The binder covered a patch of Cas6/Cmx6, a type I-MYXAN CRISPR-associated protein from an unclassified Nostoc, where a β-strand ran beside a short helix. Aliphatic side chains and tyrosines made up much of this surface, with charged residues among them.

Target sequence: MDLIFNLIGETVPLDHGHELFSAIAHFEPELHKLNTVGIHTIVGIPKEGVIQLTKNSRLRIRLPVDQVRLVYPLAGKSLKIGKHTIRLGIPEIYLLEPAERLRSRIVIIQGYQEPGC

The starting binder, a 125-residue nanobody: QVQLQESGGGLVQPGGSLRLSCAASGLTDSNYFMGWFRQAPGKEREFVAMIIVIAGFTDYADSVKGRFTISRDNGKNTVYLQMDSLKPEDTAVYYCAATPGRRLRSFSYDGFDSWGQGTQVTVSS

The nanobody's CDR2 lay against the target helix around Y72, while CDR1 and part of CDR2 covered target I93 and L95. CDR3 ran along the strand, pairing backbone with backbone and reaching target E92 and E97 with arginines.

Every structure and binding change here was a computational prediction, not an experimental observation. In each round, a script edited the best design so far, called the reference, and only predicted improvements were carried forward.

## Round 1: G56D

Binder G56, in CDR2, had no lasting contact with the target. Swapping in G56D was predicted to make a stronger binder, and it entered the reference. D56 gained a backbone hydrogen bond with target R69, though the benefit may have come simply from replacing a flexible glycine and steadying the loop.

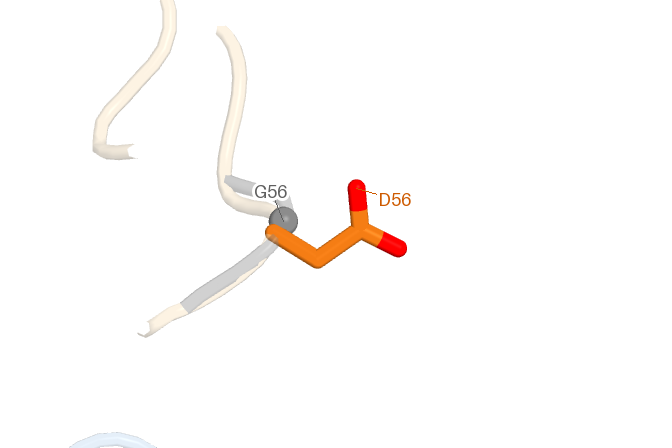
G56D, with the old side chain gray and the new one orange; target residues, blue in close-ups, were too distant to draw here. In every panel, a dashed line is a polar contact in that particular model; some don't hold up in repeat predictions, and the text doesn't count them.

## Round 2: I52L/D59N

In CDR2, I52 rested on target I93, and D59 lay against target Y72 and hydrogen-bonded to it. The I52L/D59N mutant was classed as neutral for predicted affinity, so the reference stood.

L52 still met I93, but N59 let go of Y72. The pose shifted, trading several contacts for new ones, including binder N31 with target I93 and L95, and binder F33 with Y72. Gains and losses may have cancelled.

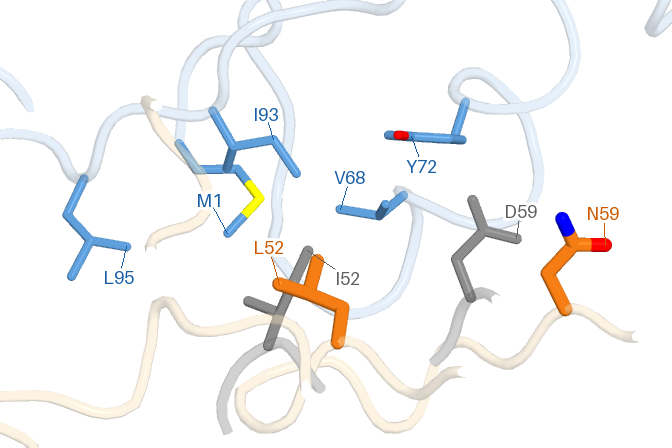
I52L/D59N with target M1, V68, Y72, I93 and L95.

## Round 3: F57R

Binder F57, in CDR2, sat against V68, R69 and Y72 of the target helix. With F57R in place, the modelled binder fell far short of the reference. No reliable pose emerged. The likely trouble was losing a flat, nonpolar ring while bringing positive charge near target R69.

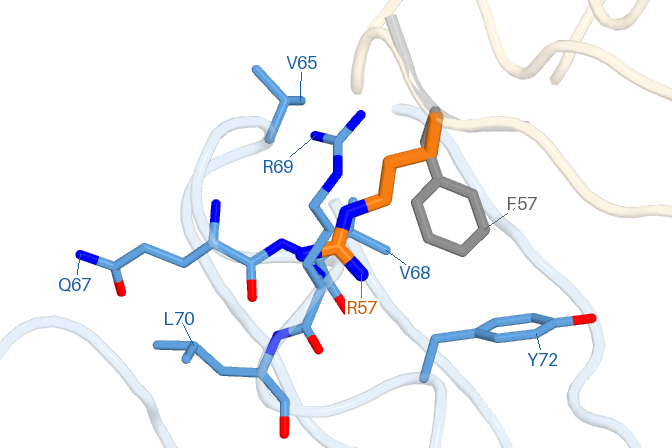
F57R laid onto the earlier pose, with target V65, Q67, V68, R69, L70 and Y72.

## Round 4: L104V

L104, in CDR3, shared a backbone hydrogen bond with target I93. Introducing L104V was expected to leave the binder weaker.

Valine kept that bond and added contact with I93. However, binder F107 came away from target Y72 and I93, and binder R102 lost its hydrogen bond to the target L96 backbone. The altered side-chain shape may have unsettled its neighbours in the loop.

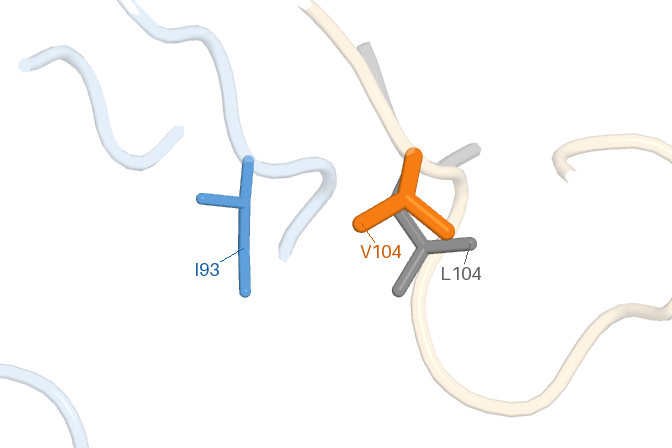
L104V beside target I93.

## Round 5: F33A/F57Y

F33, in CDR1, covered target I93 and L95, while binder F57 leaned on target V68, R69 and Y72. The prediction classed F33A/F57Y as strongly affinity-reducing.

A33 made no stable contact, and Y57 lay against target Y72 and P73 in a shifted pose. Binder D56 and D59 lost their hydrogen bonds. Removing one ring and adding a hydroxyl to the other could each have spoiled the nonpolar fit, but their effects could not be separated.

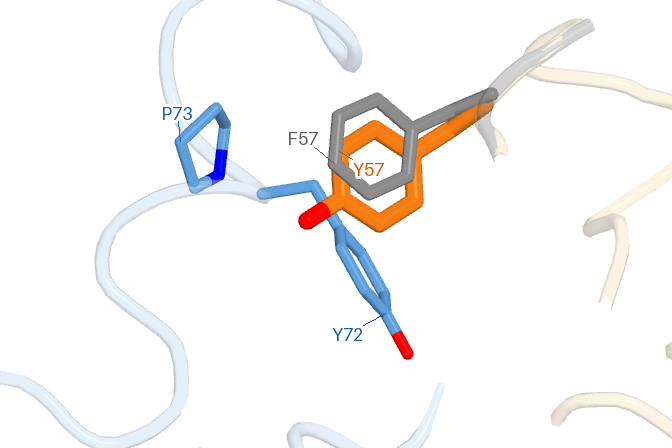
F57Y with target Y72 and P73, the old binder laid onto the new pose.

## Round 6: M50W/L104W

M50, in CDR2, only grazed target I93, the residue that binder L104 held through its backbone. With M50W/L104W in place, the binder was predicted to underperform the reference by a wide margin.

W50 reached target Y72 and I93, and W104 kept the backbone bond. But binder F107 lost both Y72 and I93, and binder D59 no longer nestled against Y72. The pair of tryptophans probably crowded an occupied surface.

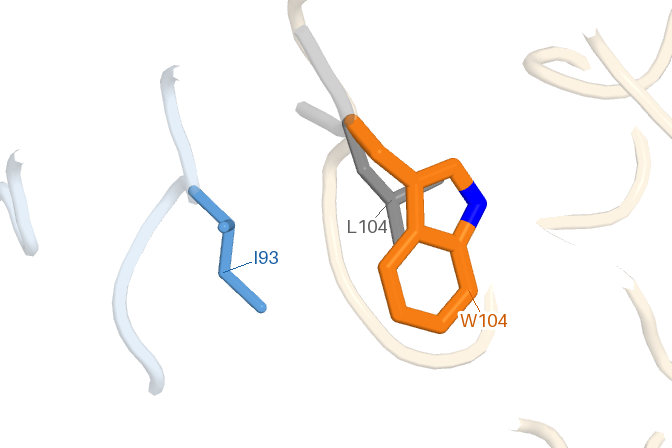
L104W beside target I93.

## Round 7: F57L

This edit put leucine in place of the binder ring that faced target V68, R69 and Y72. Swapping in F57L left a far weaker binder in the prediction, with no trustworthy pose. Leucine is nonpolar too, so hydrophobicity alone seemed insufficient. The helix probably suited the broad, flat shape of phenylalanine.

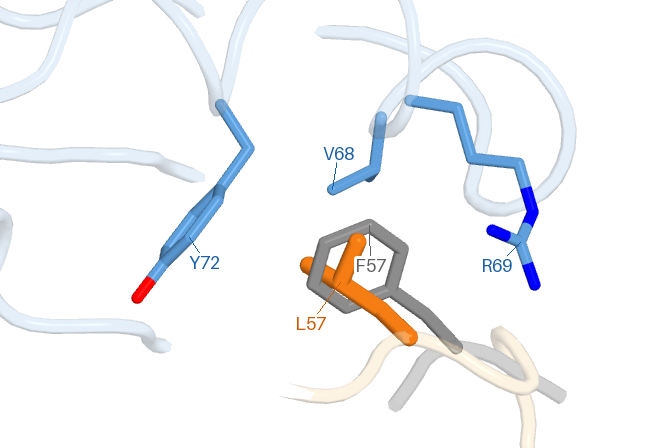
F57L with target V68, R69 and Y72.

## Round 8: R102Y

R102, in CDR3, stretched across target Y94, L95 and E97. It hydrogen-bonded to the backbones of L95 and L96 and formed a salt bridge with E97, despite the nearby positive charge of target R101. The R102Y mutant was computed to be sharply affinity-reducing.

It could not be placed with confidence. A rigid tyrosine presumably could not reproduce arginine's reach and array of hydrogen-bond donors.

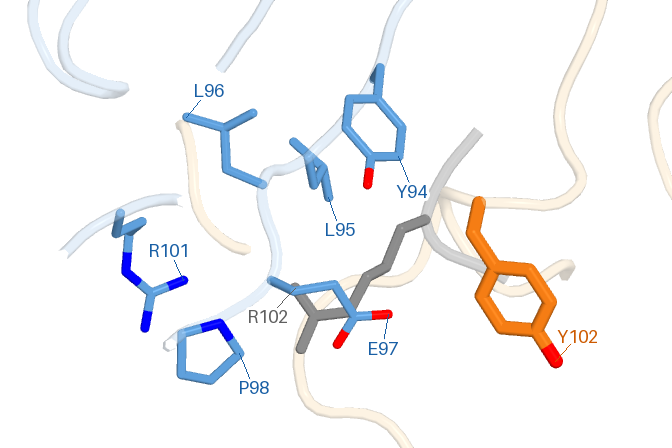
R102Y laid onto the earlier pose, with target Y94, L95, L96, E97, P98 and R101.

## Round 9: S106A/F107R

In CDR3, S106 had no consistent partner, while F107 touched target Y72, I90 and I93. With S106A/F107R in place, the binder was predicted to outbind the reference, and both edits joined G56D.

A106 tucked against target Y72 and P91 and made a backbone hydrogen bond with P91, while R107 only brushed Y72. Binder M50 settled onto target I93, and binder R105 eased away from target E92. Longer backbone pairing may have outweighed the lost ring, although neither edit was tested alone.

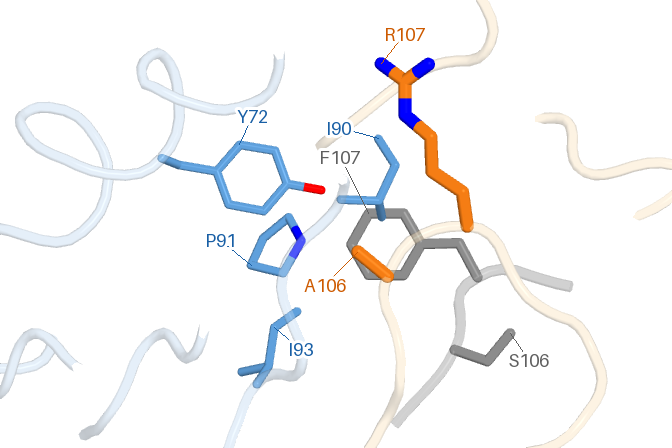
S106A/F107R with target Y72, I90, P91 and I93, the old binder laid onto the new pose.

## Round 10: D56S

Binder D56 had its backbone hydrogen bond with target R69. Substituting D56S was expected to give about as good a binder, so aspartate stayed. Serine made only glancing contact with R69. Neither the charge nor that bond seemed essential, which fitted the idea that replacing glycine had been the useful part.

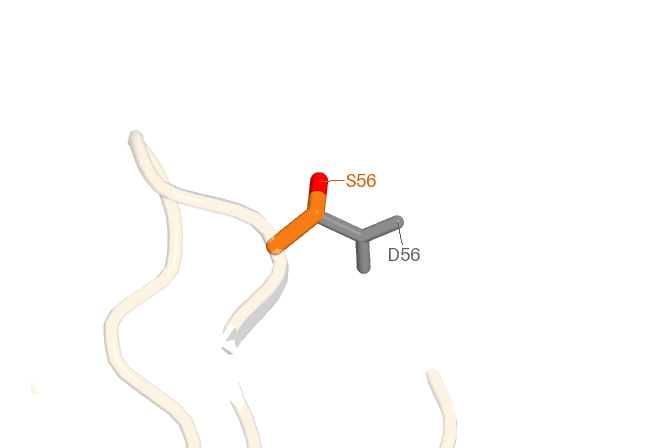
D56S, with no target residue near enough to draw.

## Round 11: R102Y/L104R

Binder R102 lay along target Y94, L95 and E97 and bonded to the L95 and L96 backbones; binder L104 paired with the backbone of target I93. The predicted classification for R102Y/L104R was strongly affinity-reducing.

Y102 rested on target E97 and P98, and R104 skimmed target I93 and Y94. Both positions lost their hydrogen bonds, and the salt bridge to target E92 passed from binder R103 to R105. CDR3 seemed to have partly unzipped from the strand. R102Y had been damaging alone, so the share due to L104R was unclear.

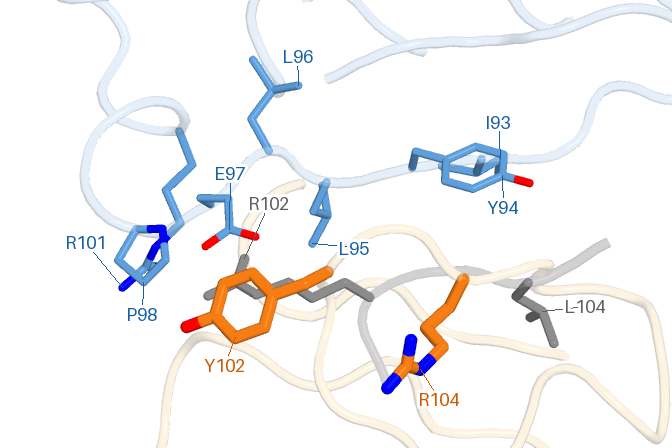
R102Y/L104R with target I93 through P98 and R101.

## Round 12: R102Q/R105P

Binder R102 gripped the target from Y94 to E97, whereas R105, further along CDR3, lightly touched target N6, I90, P91 and E92. Carrying R102Q/R105P, the modelled binder underperformed the reference.

Q102 kept contact with Y94 and E97 and hydrogen bonds to L95, but lost the bond to L96 and the close fit against L95. P105 grazed P91 and E92. Glutamine's shorter reach, proline's constrained backbone or the loss of positive charge could have been responsible.

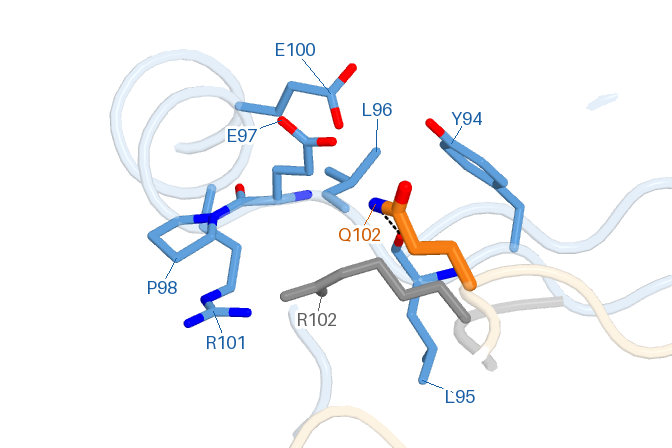
R102Q with target Y94 through P98, E100 and R101.

## Round 13: F33H/R102K

Binder F33 covered target I93 and L95, and binder R102 held the Y94 to E97 stretch. Swapping in F33H/R102K was predicted to weaken binding greatly.

H33 retained only L95. K102 kept the backbone pairing with L95 and formed a salt bridge with E97, but lacked arginine's additional bonds to the target backbone. Binder M50 also left I93, and binder A106 loosened against target P91. Keeping the charge did not protect this pair; the more polar ring, the missing bonds or both may have caused the drop.

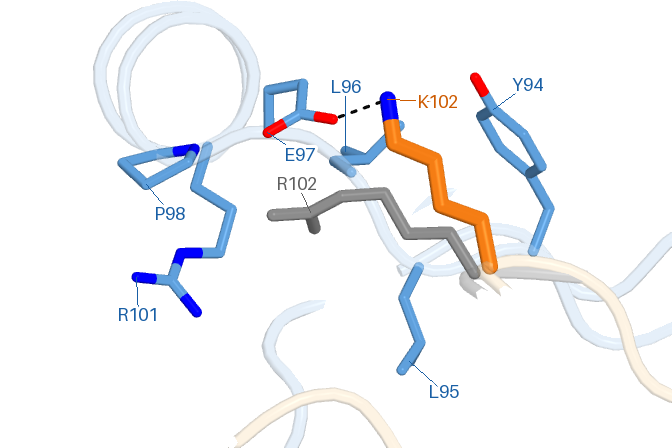
R102K with target Y94 through P98 and R101.

## Round 14: Y32K

Y32, in CDR1, scarcely reached target L95. The Y32K mutant was classed as enhancing predicted affinity and became the reference.

K32 lay against L95, perhaps because lysine's flexible hydrocarbon stem fitted where a ring could not. Elsewhere, binder R105 gained a hydrogen bond to the target I90 backbone, and binder D56 lost its bond with target R69, so some of the benefit may have been indirect.

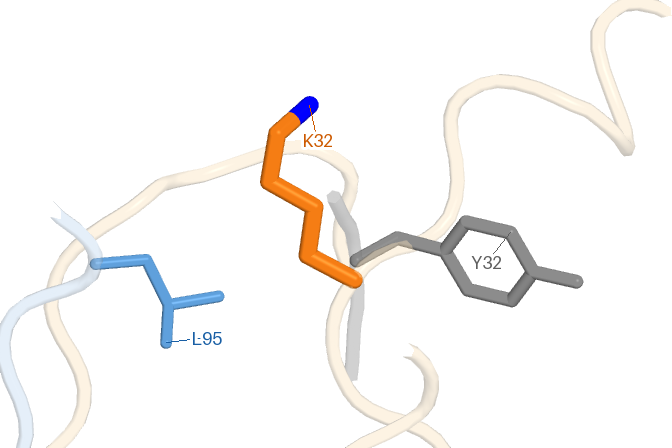
Y32K beside target L95.

## Round 15: I54N

I54, in CDR2, bridged target V65 and L95. With I54N in place, computed binding fell below that of the reference. N54 found no lasting partner, and binder I52 moved from target I93 to L95. An amide may have been awkward between these nonpolar residues, or the disturbance at I52 may have carried the cost.

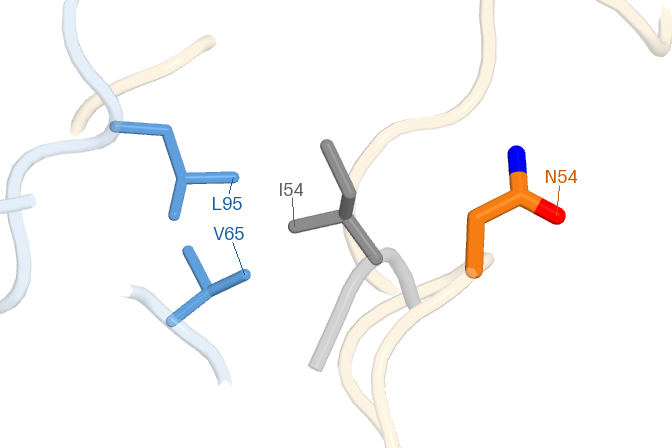
I54N with target V65 and L95.

## Round 16: I54S

The same binder isoleucine, between target V65 and L95, was changed to serine. Swapping in I54S was predicted to leave a roughly equal binder, and the reference stood.

S54 only brushed those residues, and binder R102 lost its salt bridge with target E97 and sat near target R101. The contacts did not explain this tolerance. It did suggest that asparagine's penalty involved more than losing isoleucine's contacts.

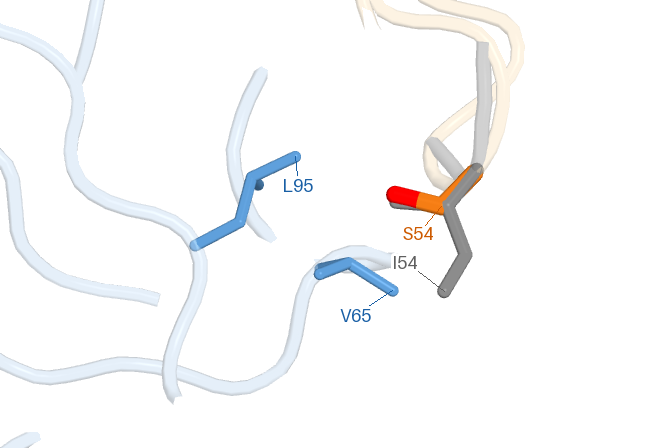
I54S with target V65 and L95.

## Round 17: A55Y

A55, in CDR2, set its methyl group against target V65. The prediction classed A55Y as affinity-reducing. Y55 still touched V65, but binder I54 lost target L95, and binder R102 lost its salt bridge with target E97. The large ring gained no new partner and probably displaced nearby interactions.

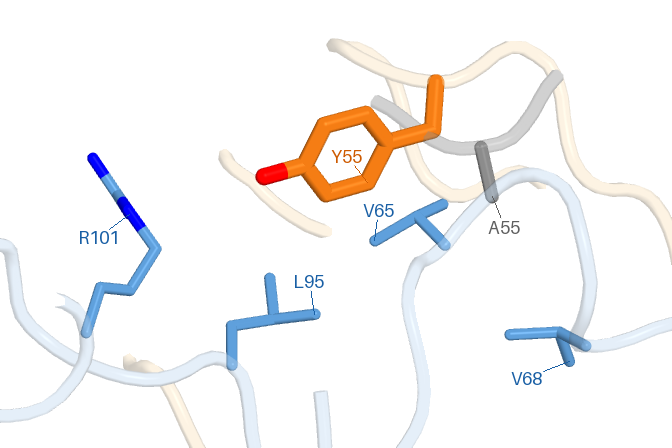
A55Y with target V65, V68, L95 and R101.

## The final design

The best design carried Y32K/G56D/S106A/F107R. It was predicted to bind far better than the starting nanobody, with a confidently modelled interface.

Final sequence: QVQLQESGGGLVQPGGSLRLSCAASGLTDSNKFMGWFRQAPGKEREFVAMIIVIADFTDYADSVKGRFTISRDNGKNTVYLQMDSLKPEDTAVYYCAATPGRRLRARSYDGFDSWGQGTQVTVSS

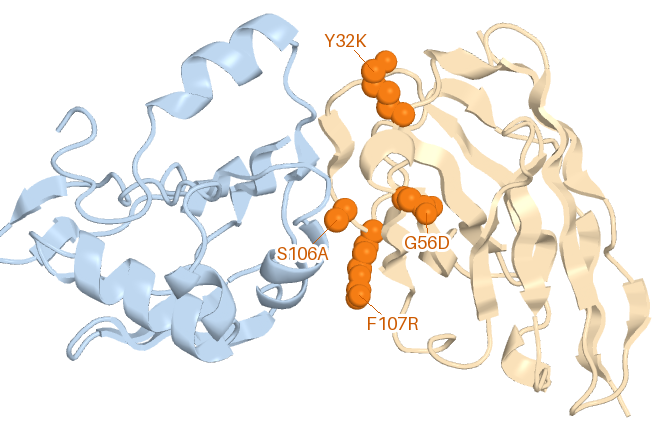
The whole final complex, with the target pale blue, the binder pale orange and side chains that differ from the start as orange spheres.

The predictions favored a CDR3 paired with the target's backbone, with binder R102, L104 and A106 bonded to target L95, I93 and P91. They preferred arginine at 102 and leucine at 104, and alanine at 106 together with arginine at 107. Binder R103 added a salt bridge to target E92.

Beside that pairing, they favored nonpolar cover: binder F57 on the target helix, binder F33, M50 and I52 around target I93, and binder K32, probably through its stem, on target L95. A small alanine suited binder position 55, while 56 accepted aspartate or serine, and 54 tolerated serine but not asparagine.

The changes to avoid were replacing binder F57 or R102, adding bulk at 55 or at 50 and 104 together, and probably giving up F33, which was only ever edited alongside another residue. A new contact tended not to improve predicted binding when it cost neighbouring residues theirs.